Engineer: The target is a Rap1a immunity protein domain-containing protein from Agrobacterium vitis, possibly just one domain of it, and the binder is a nanobody.

Target: MRLFFFVVLTALTGTPASALTSAELLQSDQNYARGYLWGALNSYLLLVSPEANGDNEKARASRLKCLQNAKINDRIFHQAVIGYINLNPRALTEDAVGPMIRTLIEICER

Starting design: QVQLQESGGGLVQAGGSLRLSCAASGNISSIAYMGWYRQAPGKEREFVAAILRSGVTNYADSVKGRFTISRDNAKNTVYLQMNSLKPEDTAVYYCASGASGYWGQGTQVTVSS

Folding the sequences together gives this model.
Amino acid sequence: MRLFFFVVLTALTGTPASALTSAELLQSDQNYARGYLWGALNSYLLLVSPEANGDNEKARASRLKCLQNAKINDRIFHQAVIGYINLNPRALTEDAVGPMIRTLIEICER
Amino acid sequence: QVQLQESGGGLVQAGGSLRLSCAASGNISSIAYMGWYRQAPGKEREFVAAILRSGVTNYADSVKGRFTISRDNAKNTVYLQMNSLKPEDTAVYYCASGASGYWGQGTQVTVSS
Repeated sequence: MRLFFFVVLTALTGTPASALTSAELLQSDQNYARGYLWGALNSYLLLVSPEANGDNEKARASRLKCLQNAKINDRIFHQAVIGYINLNPRALTEDAVGPMIRTLIEICER
Repeated sequence: QVQLQESGGGLVQAGGSLRLSCAASGNISSIAYMGWYRQAPGKEREFVAAILRSGVTNYADSVKGRFTISRDNAKNTVYLQMNSLKPEDTAVYYCASGASGYWGQGTQVTVSS
């Protein structure tokens, strides 16, 4: 536990570890961007609503089922997020996680 | 609430072509995800193809190179061009919005040998 906190806290030696902006995502290496988004998506799905079991657990299961049914993999999700940003230029200055979440909502309508 | 209407199914000889259409209507401004699934008798419904509002496409391996999905965002309509049809493509084809949220009634595609 202390080791995990220490690893997270090493990002605090200056400005906090900044989230990747959409603009930075678009300029980054394609393999890096794909992994970043896939990792962020899986973390979002695993960590959403850790408290109550009821509706939050059902929502997570519904999103997982949606991605499986739509055959969304890391490559397709990356392309979908890039497509979203290209259609919504105001997203360029946002952290990429915001447009990523909105892309998930658009695919699953949830 | 979204309503989906499939059309374009029918009987065709192996090697032939069909074009399916799916028109979306109802309480929507634009549908971000539209896809096609199919179900043959006695089998589970399987993914065929999908297209996002951005134009990004995804295909099942079994139809790559033979089927092409496209969309007309102004009409909220998605098309599935099916070429080089095989008897194994025989199924009821369903249009779907939001992977698992809304389904059409289905259109029968029958490919005779």

How does the starting design sit?

Analyst: It lies against a mostly helical surface. Every structure and effect on binding here comes from computation, not experiment, and numbering is sequential along each chain rather than by an antibody scheme.

In CDR1, the binder's A32 rests on target E106, and Y33 on A70 and I107. In CDR2, L52, S54 and V56 line the target helix carrying Q79, A80, G83 and L87, while R53 forms a salt bridge with E106 and N58 hydrogen-bonds to the backbone of K71. In CDR3, S97 hydrogen-bonds to target E109, and A99 touches C66 and A70. Framework residues Y37 and F47 meet target N69 and K71, respectively.

Engineer: How would N58D change the binder's engagement with the target?

Analyst: It is predicted to weaken engagement sharply. The binder's N58 lies against target I76 and hydrogen-bonds to the K71 backbone, whereas the aspartate candidate has no reliable pose. Aspartate is similar in shape but cannot donate a hydrogen bond, which may be what this spot requires.

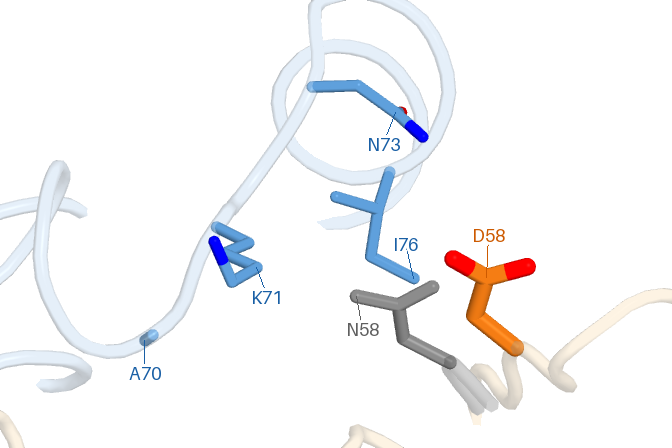
N58D near target A70, K71, N73 and I76, with the old side chain gray, the new one orange and the target's residues blue. Here and below, any dashes link polar atoms that lie close in one sampled model; a bond that most other predictions lack is treated as absent in the text.

Engineer: What is the expected binding outcome of Y33I?

Analyst: Probably much diminished binding. The binder's Y33 spans target A70 and I107, and with isoleucine no convincing complex emerges. A shorter, branched side chain may be unable to cover both as the ring does.

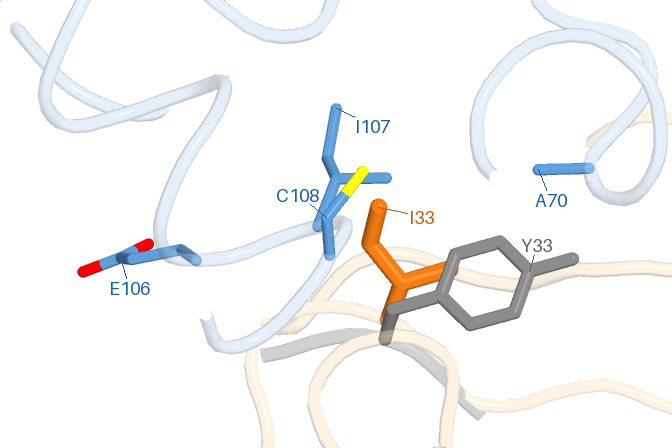
Y33I laid onto the earlier design's pose, beside target A70, E106, I107 and C108.

Engineer: Is binding impaired by G98K?

Analyst: Not at all; the prediction is that it's enhanced. Glycine in CDR3 only grazes target I107 and E109, while lysine lies along C108, E109 and R110, where its positive charge may suit the glutamate. The binder's A99 trades its A70 contact for a backbone-to-backbone hydrogen bond with I107, S100 bonds to the C108 backbone, and F47 reaches A70. This becomes the best design so far, and the next candidates build on it.

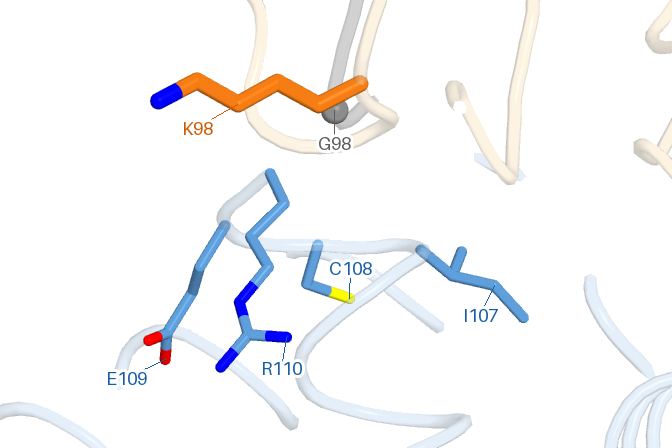
G98K beside target I107, C108, E109 and R110.

Engineer: How would A99S change engagement?

Analyst: It weakens the modelled engagement. Serine hydrogen-bonds to the backbone of target C66 and touches A70, but the backbone bond to I107 disappears, as does the one from the binder's S100 to C108. The hydroxyl seems to draw CDR3 into a poorer arrangement.

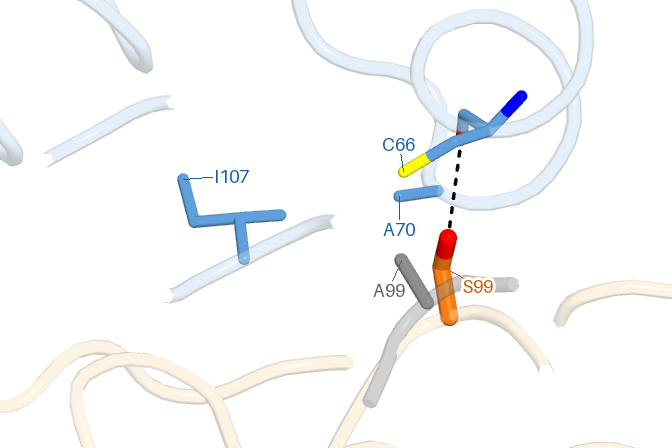
A99S with target C66, A70 and I107.

Engineer: What binding outcome is expected from R53P?

Analyst: Probably far poorer binding. The binder's R53 rests on target L87 and pairs with E106, and the proline candidate cannot be placed with confidence. Proline removes the charge and restricts the backbone, and either could contribute.

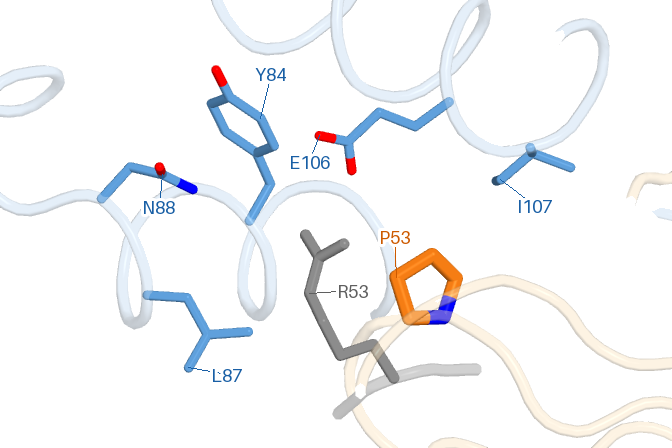
R53P overlaid on the earlier design's pose, near target Y84, L87, N88, E106 and I107.

Engineer: Does R53I impair binding?

Analyst: Yes, severely, according to the prediction. Isoleucine keeps the contact with target L87 but loses the E106 salt bridge, and a new hydrogen bond from the binder's K98 to the E106 backbone doesn't compensate. Hydrophobic contact alone appears insufficient here.

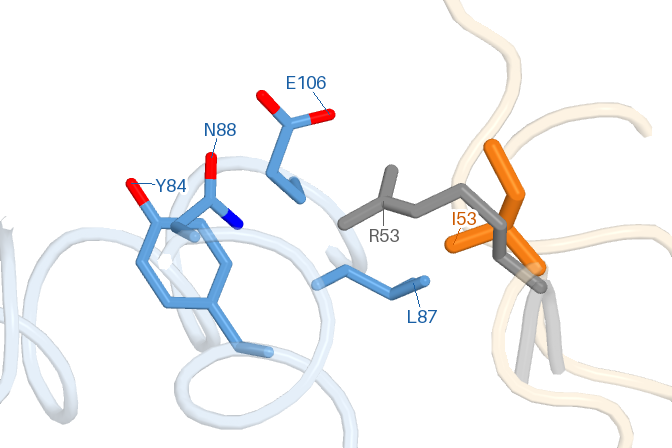
R53I among target Y84, L87, N88 and E106.

Engineer: What would A32H+Y33L do to engagement?

Analyst: Computed engagement falls steeply. The binder's A32 sits against target E106 and Y33 against A70 and I107, but the candidate has no dependable pose. Histidine may crowd the site and leucine gives up the aromatic ring, though their effects can't be separated.

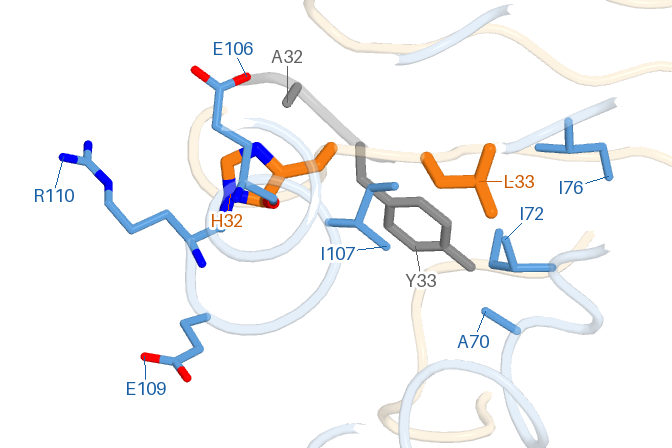
A32H+Y33L with target A70, I72, I76, E106, I107, E109 and R110.

Engineer: What is the expected outcome of S54G?

Analyst: Probably diminished binding. The binder's serine fits against target G83, while glycine merely brushes L87, although binder L52 gains contact with I76. Removing the side chain may leave a gap and loosen CDR2.

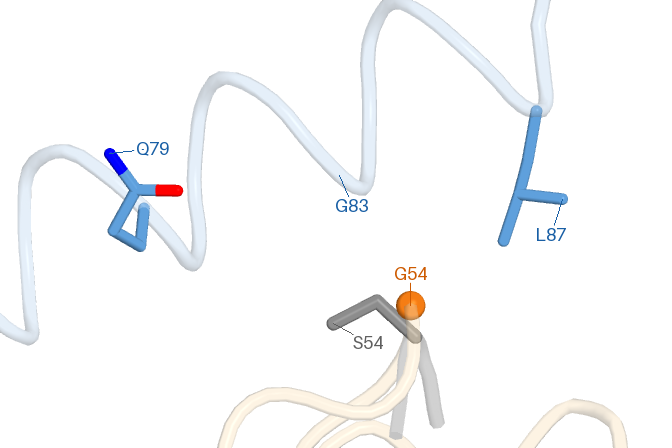
S54G near target Q79, G83 and L87.

Engineer: Is binding impaired by I31E+N58Y?

Analyst: Yes, it's predicted to be heavily impaired, and no credible pose remains. The binder's I31 only skims target R110, whereas N58 bonds to the K71 backbone and touches I76. Replacing that amide with a bulky ring is a plausible cause, but the glutamate may contribute too.

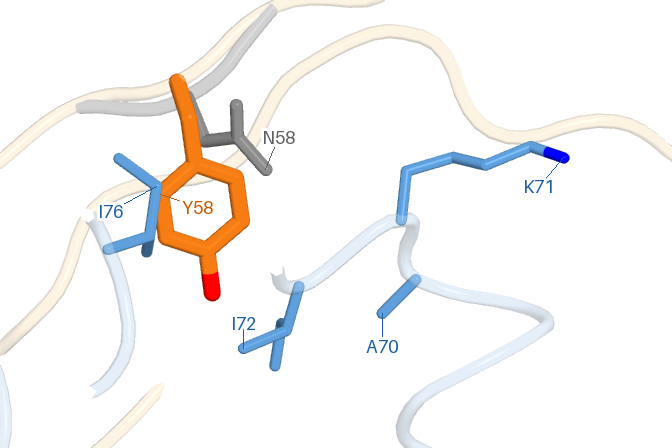
N58Y laid onto the earlier design's pose, beside target A70, K71, I72 and I76.

Engineer: How would Y33Q+T57R change engagement?

Analyst: It greatly weakens predicted engagement, leaving the placement uncertain. Glutamine removes the ring that covers target A70 and I107, and arginine replaces a threonine with only marginal contact to I76. The result fits the other substitutions of the binder's Y33, without isolating either mutation.

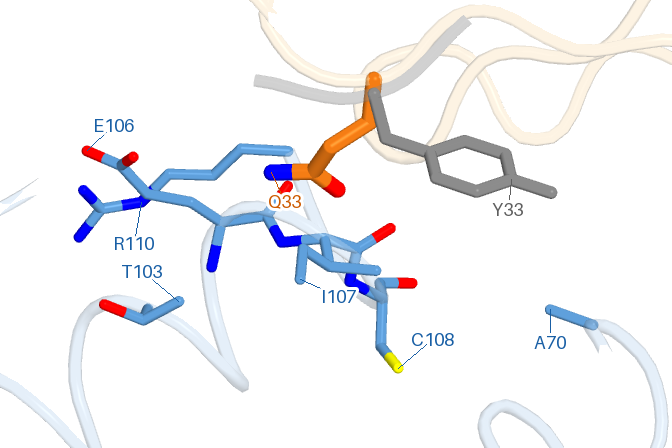
Y33Q superimposed on the earlier design's pose, near target A70, T103, E106, I107, C108 and R110.

Engineer: What is the expected binding outcome of K98R?

Analyst: Probably unchanged binding. Like lysine, arginine lies along target C108, E109 and R110, and its added hydrogen bond to the E109 backbone brings no clear benefit. Either long, positive side chain seems to serve, and the best design so far keeps lysine.

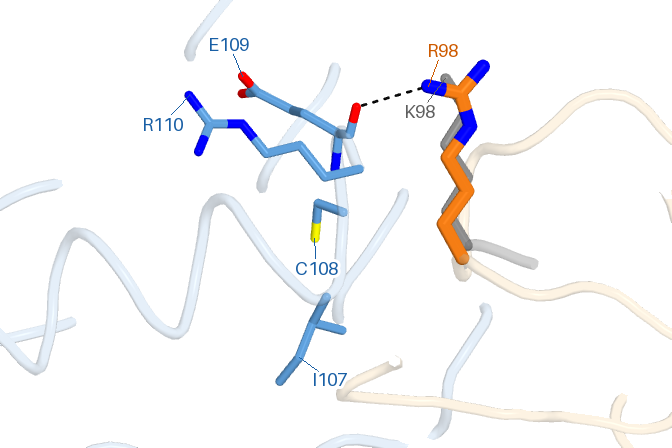
K98R beside target I107, C108, E109 and R110.

Engineer: Is binding impaired by K98E?

Analyst: Yes, computed binding drops drastically. Lysine's contacts with target C108, E109 and R110 give way to an unresolved pose. Glutamate could be repelled by target E106 and E109, which fits the preference for lysine or arginine here.

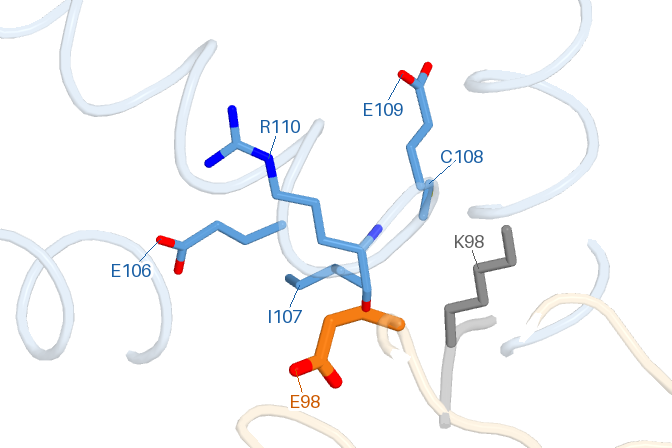
K98E laid onto the earlier design's pose, with target E106, I107, C108, E109 and R110.

Engineer: How would S97D affect engagement?

Analyst: It is predicted to weaken it markedly, with no trustworthy pose. In the best design so far, the binder's S97 only grazes target R110, so the contacts don't explain the loss. The negative charge might disturb CDR3 itself.

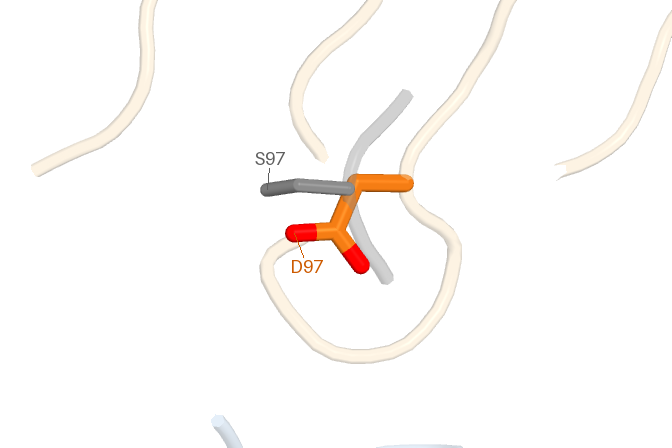
S97D, with no target residue close enough to be drawn.

Engineer: What outcome is expected for R53P+S97G?

Analyst: Probably much weaker binding. Proline removes the salt bridge to target E106, glycine replaces a serine that hardly reaches R110, and the complex can't be modelled confidently. R53P does similar damage alone, so this says little about S97G.

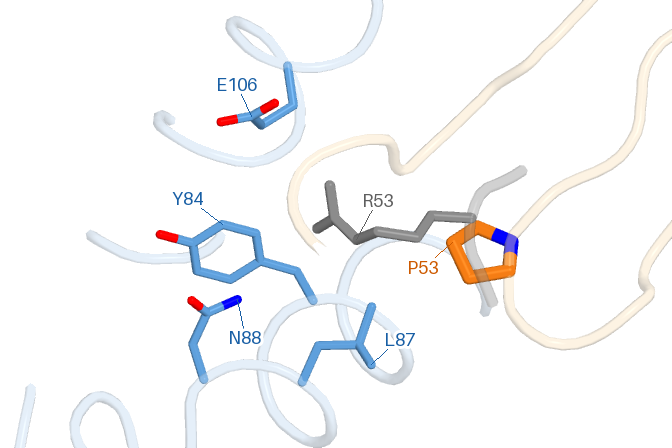
R53P near target Y84, L87, N88 and E106.

Engineer: Does V56I+N58D impair binding?

Analyst: Yes, badly, in the prediction. The binder's V56 touches target Q79 and N58 bonds to the K71 backbone, but the candidate finds no reliable pose. Since N58D alone is enough for that, isoleucine at 56 can't be judged.

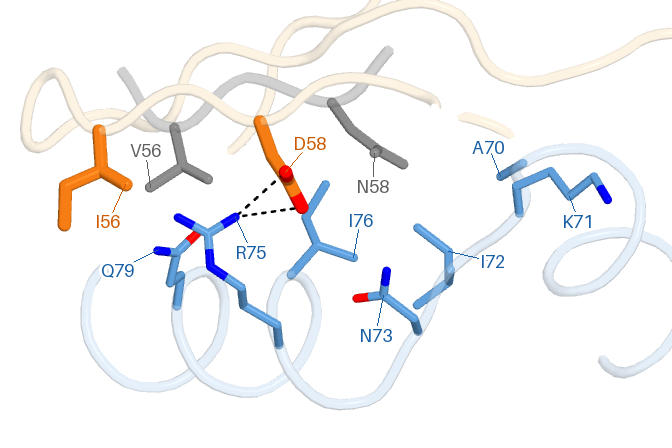
V56I+N58D with target A70, K71, I72, N73, R75, I76 and Q79.

Engineer: How would R53N change engagement?

Analyst: It weakens modelled engagement, though less than proline or isoleucine does. Asparagine still touches target L87 but loses the E106 salt bridge. The pose shifts, with the binder's K98 bonding to the backbones of E106 and E109, and S100 reaching C66. Those contacts may soften the loss.

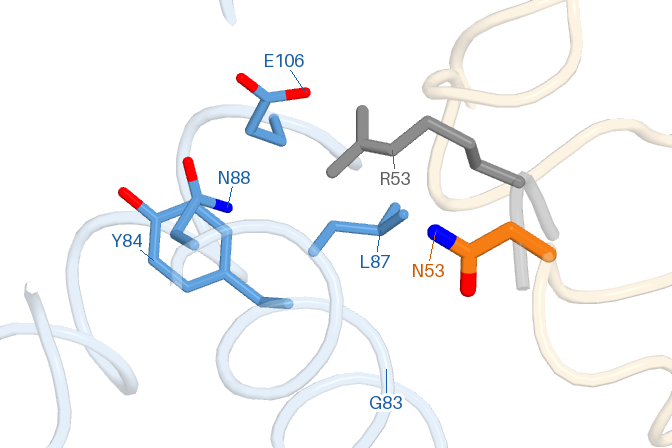
R53N among target G83, Y84, L87, N88 and E106.

Engineer: What is the expected binding outcome of S54F?

Analyst: Probably greatly diminished binding. Where serine touches target G83, phenylalanine spreads across A80, G83, Y84 and L87. The binder's A99 regains A70, but S100 loses its bond to the C108 backbone. The ring may wedge the binder out of position, so broader contact need not mean a better fit.

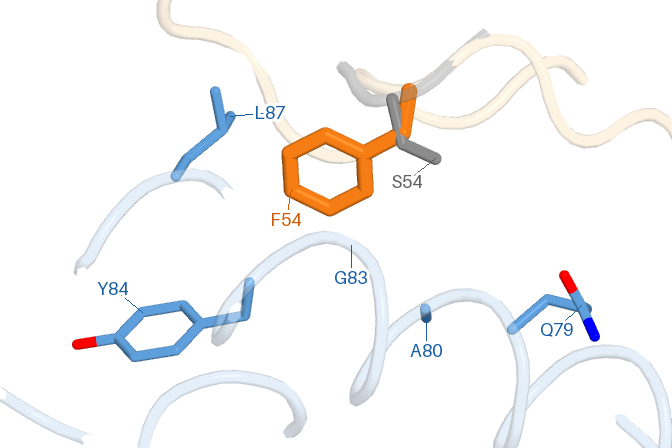
S54F beside target Q79, A80, G83, Y84 and L87.

Engineer: Is binding impaired by R53M+A99M?

Analyst: Yes, a large loss is predicted, with no convincing placement. Methionine at 53 can't form the salt bridge to target E106, and at 99 it adds bulk where the binder's backbone pairs with I107. Either could be responsible.

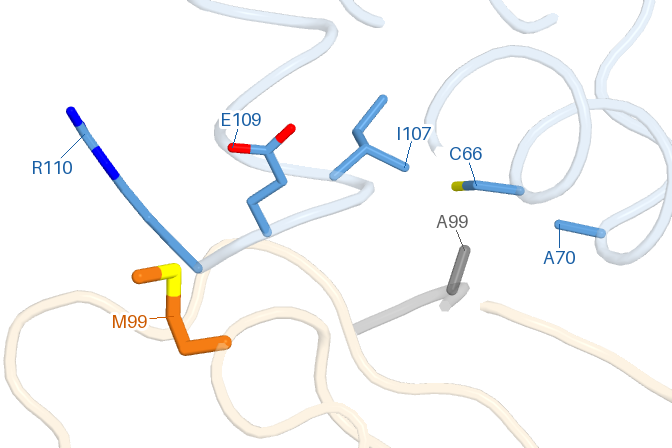
A99M overlaid on the earlier design's pose, near target C66, A70, I107, E109 and R110.

Engineer: How would V56M+S100N change engagement?

Analyst: It is predicted to strengthen engagement greatly, making this the best design so far. Methionine keeps valine's contact with target Q79 and also reaches I76. Asparagine gives up serine's bond to the C108 backbone, instead hydrogen-bonding to both the backbone and side chain of S62 and resting on C66. The binder's Y33 also gains a hydrogen bond to the A70 backbone and contacts with I72 and I76. Longer reach at both sites may seat the binder better, but neither mutation can be credited alone.

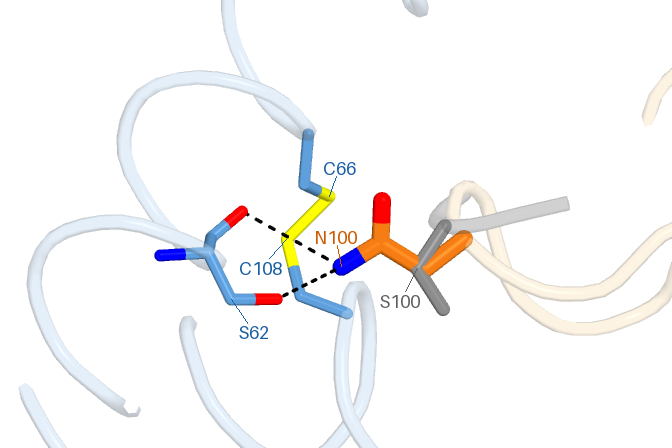
S100N with target S62, C66 and C108.

Engineer: Which design is best overall?

Analyst: The one carrying V56M+G98K+S100N. Its predicted binding is far better than the starting design's, although the modelled interface is only moderately confident.

Final design: QVQLQESGGGLVQAGGSLRLSCAASGNISSIAYMGWYRQAPGKEREFVAAILRSGMTNYADSVKGRFTISRDNAKNTVYLQMNSLKPEDTAVYYCASKANGYWGQGTQVTVSS

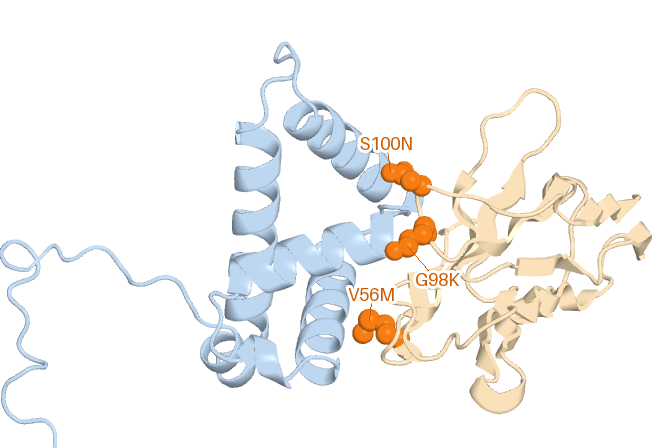
The whole final complex, with the target pale blue, the binder pale orange and the side chains that differ from the start as orange spheres.

Engineer: What does this target want from a binder?

Analyst: The predictions favor positive side chains facing its acidic end: arginine at binder position 53 to pair with target E106, and lysine or arginine at 98 alongside E109. They favor tyrosine at 33, covering target A70, I72, I76 and I107, and asparagine at 58 to bond with the K71 backbone. Small residues suit two other spots: serine at 54, facing target G83, and alanine at 99, whose backbone pairs with I107. Methionine at 56 against target I76 and Q79, and asparagine at 100 against S62 and C66, are favored as a pair.

They argue against acidic residues at 58, 97 or 98, losing the charge at 53 or the ring at 33, serine at 99, and either glycine or a bulky ring at 54. Above all, they disfavor new contacts that come at the cost of the E106 salt bridge or the backbone pairing with I107.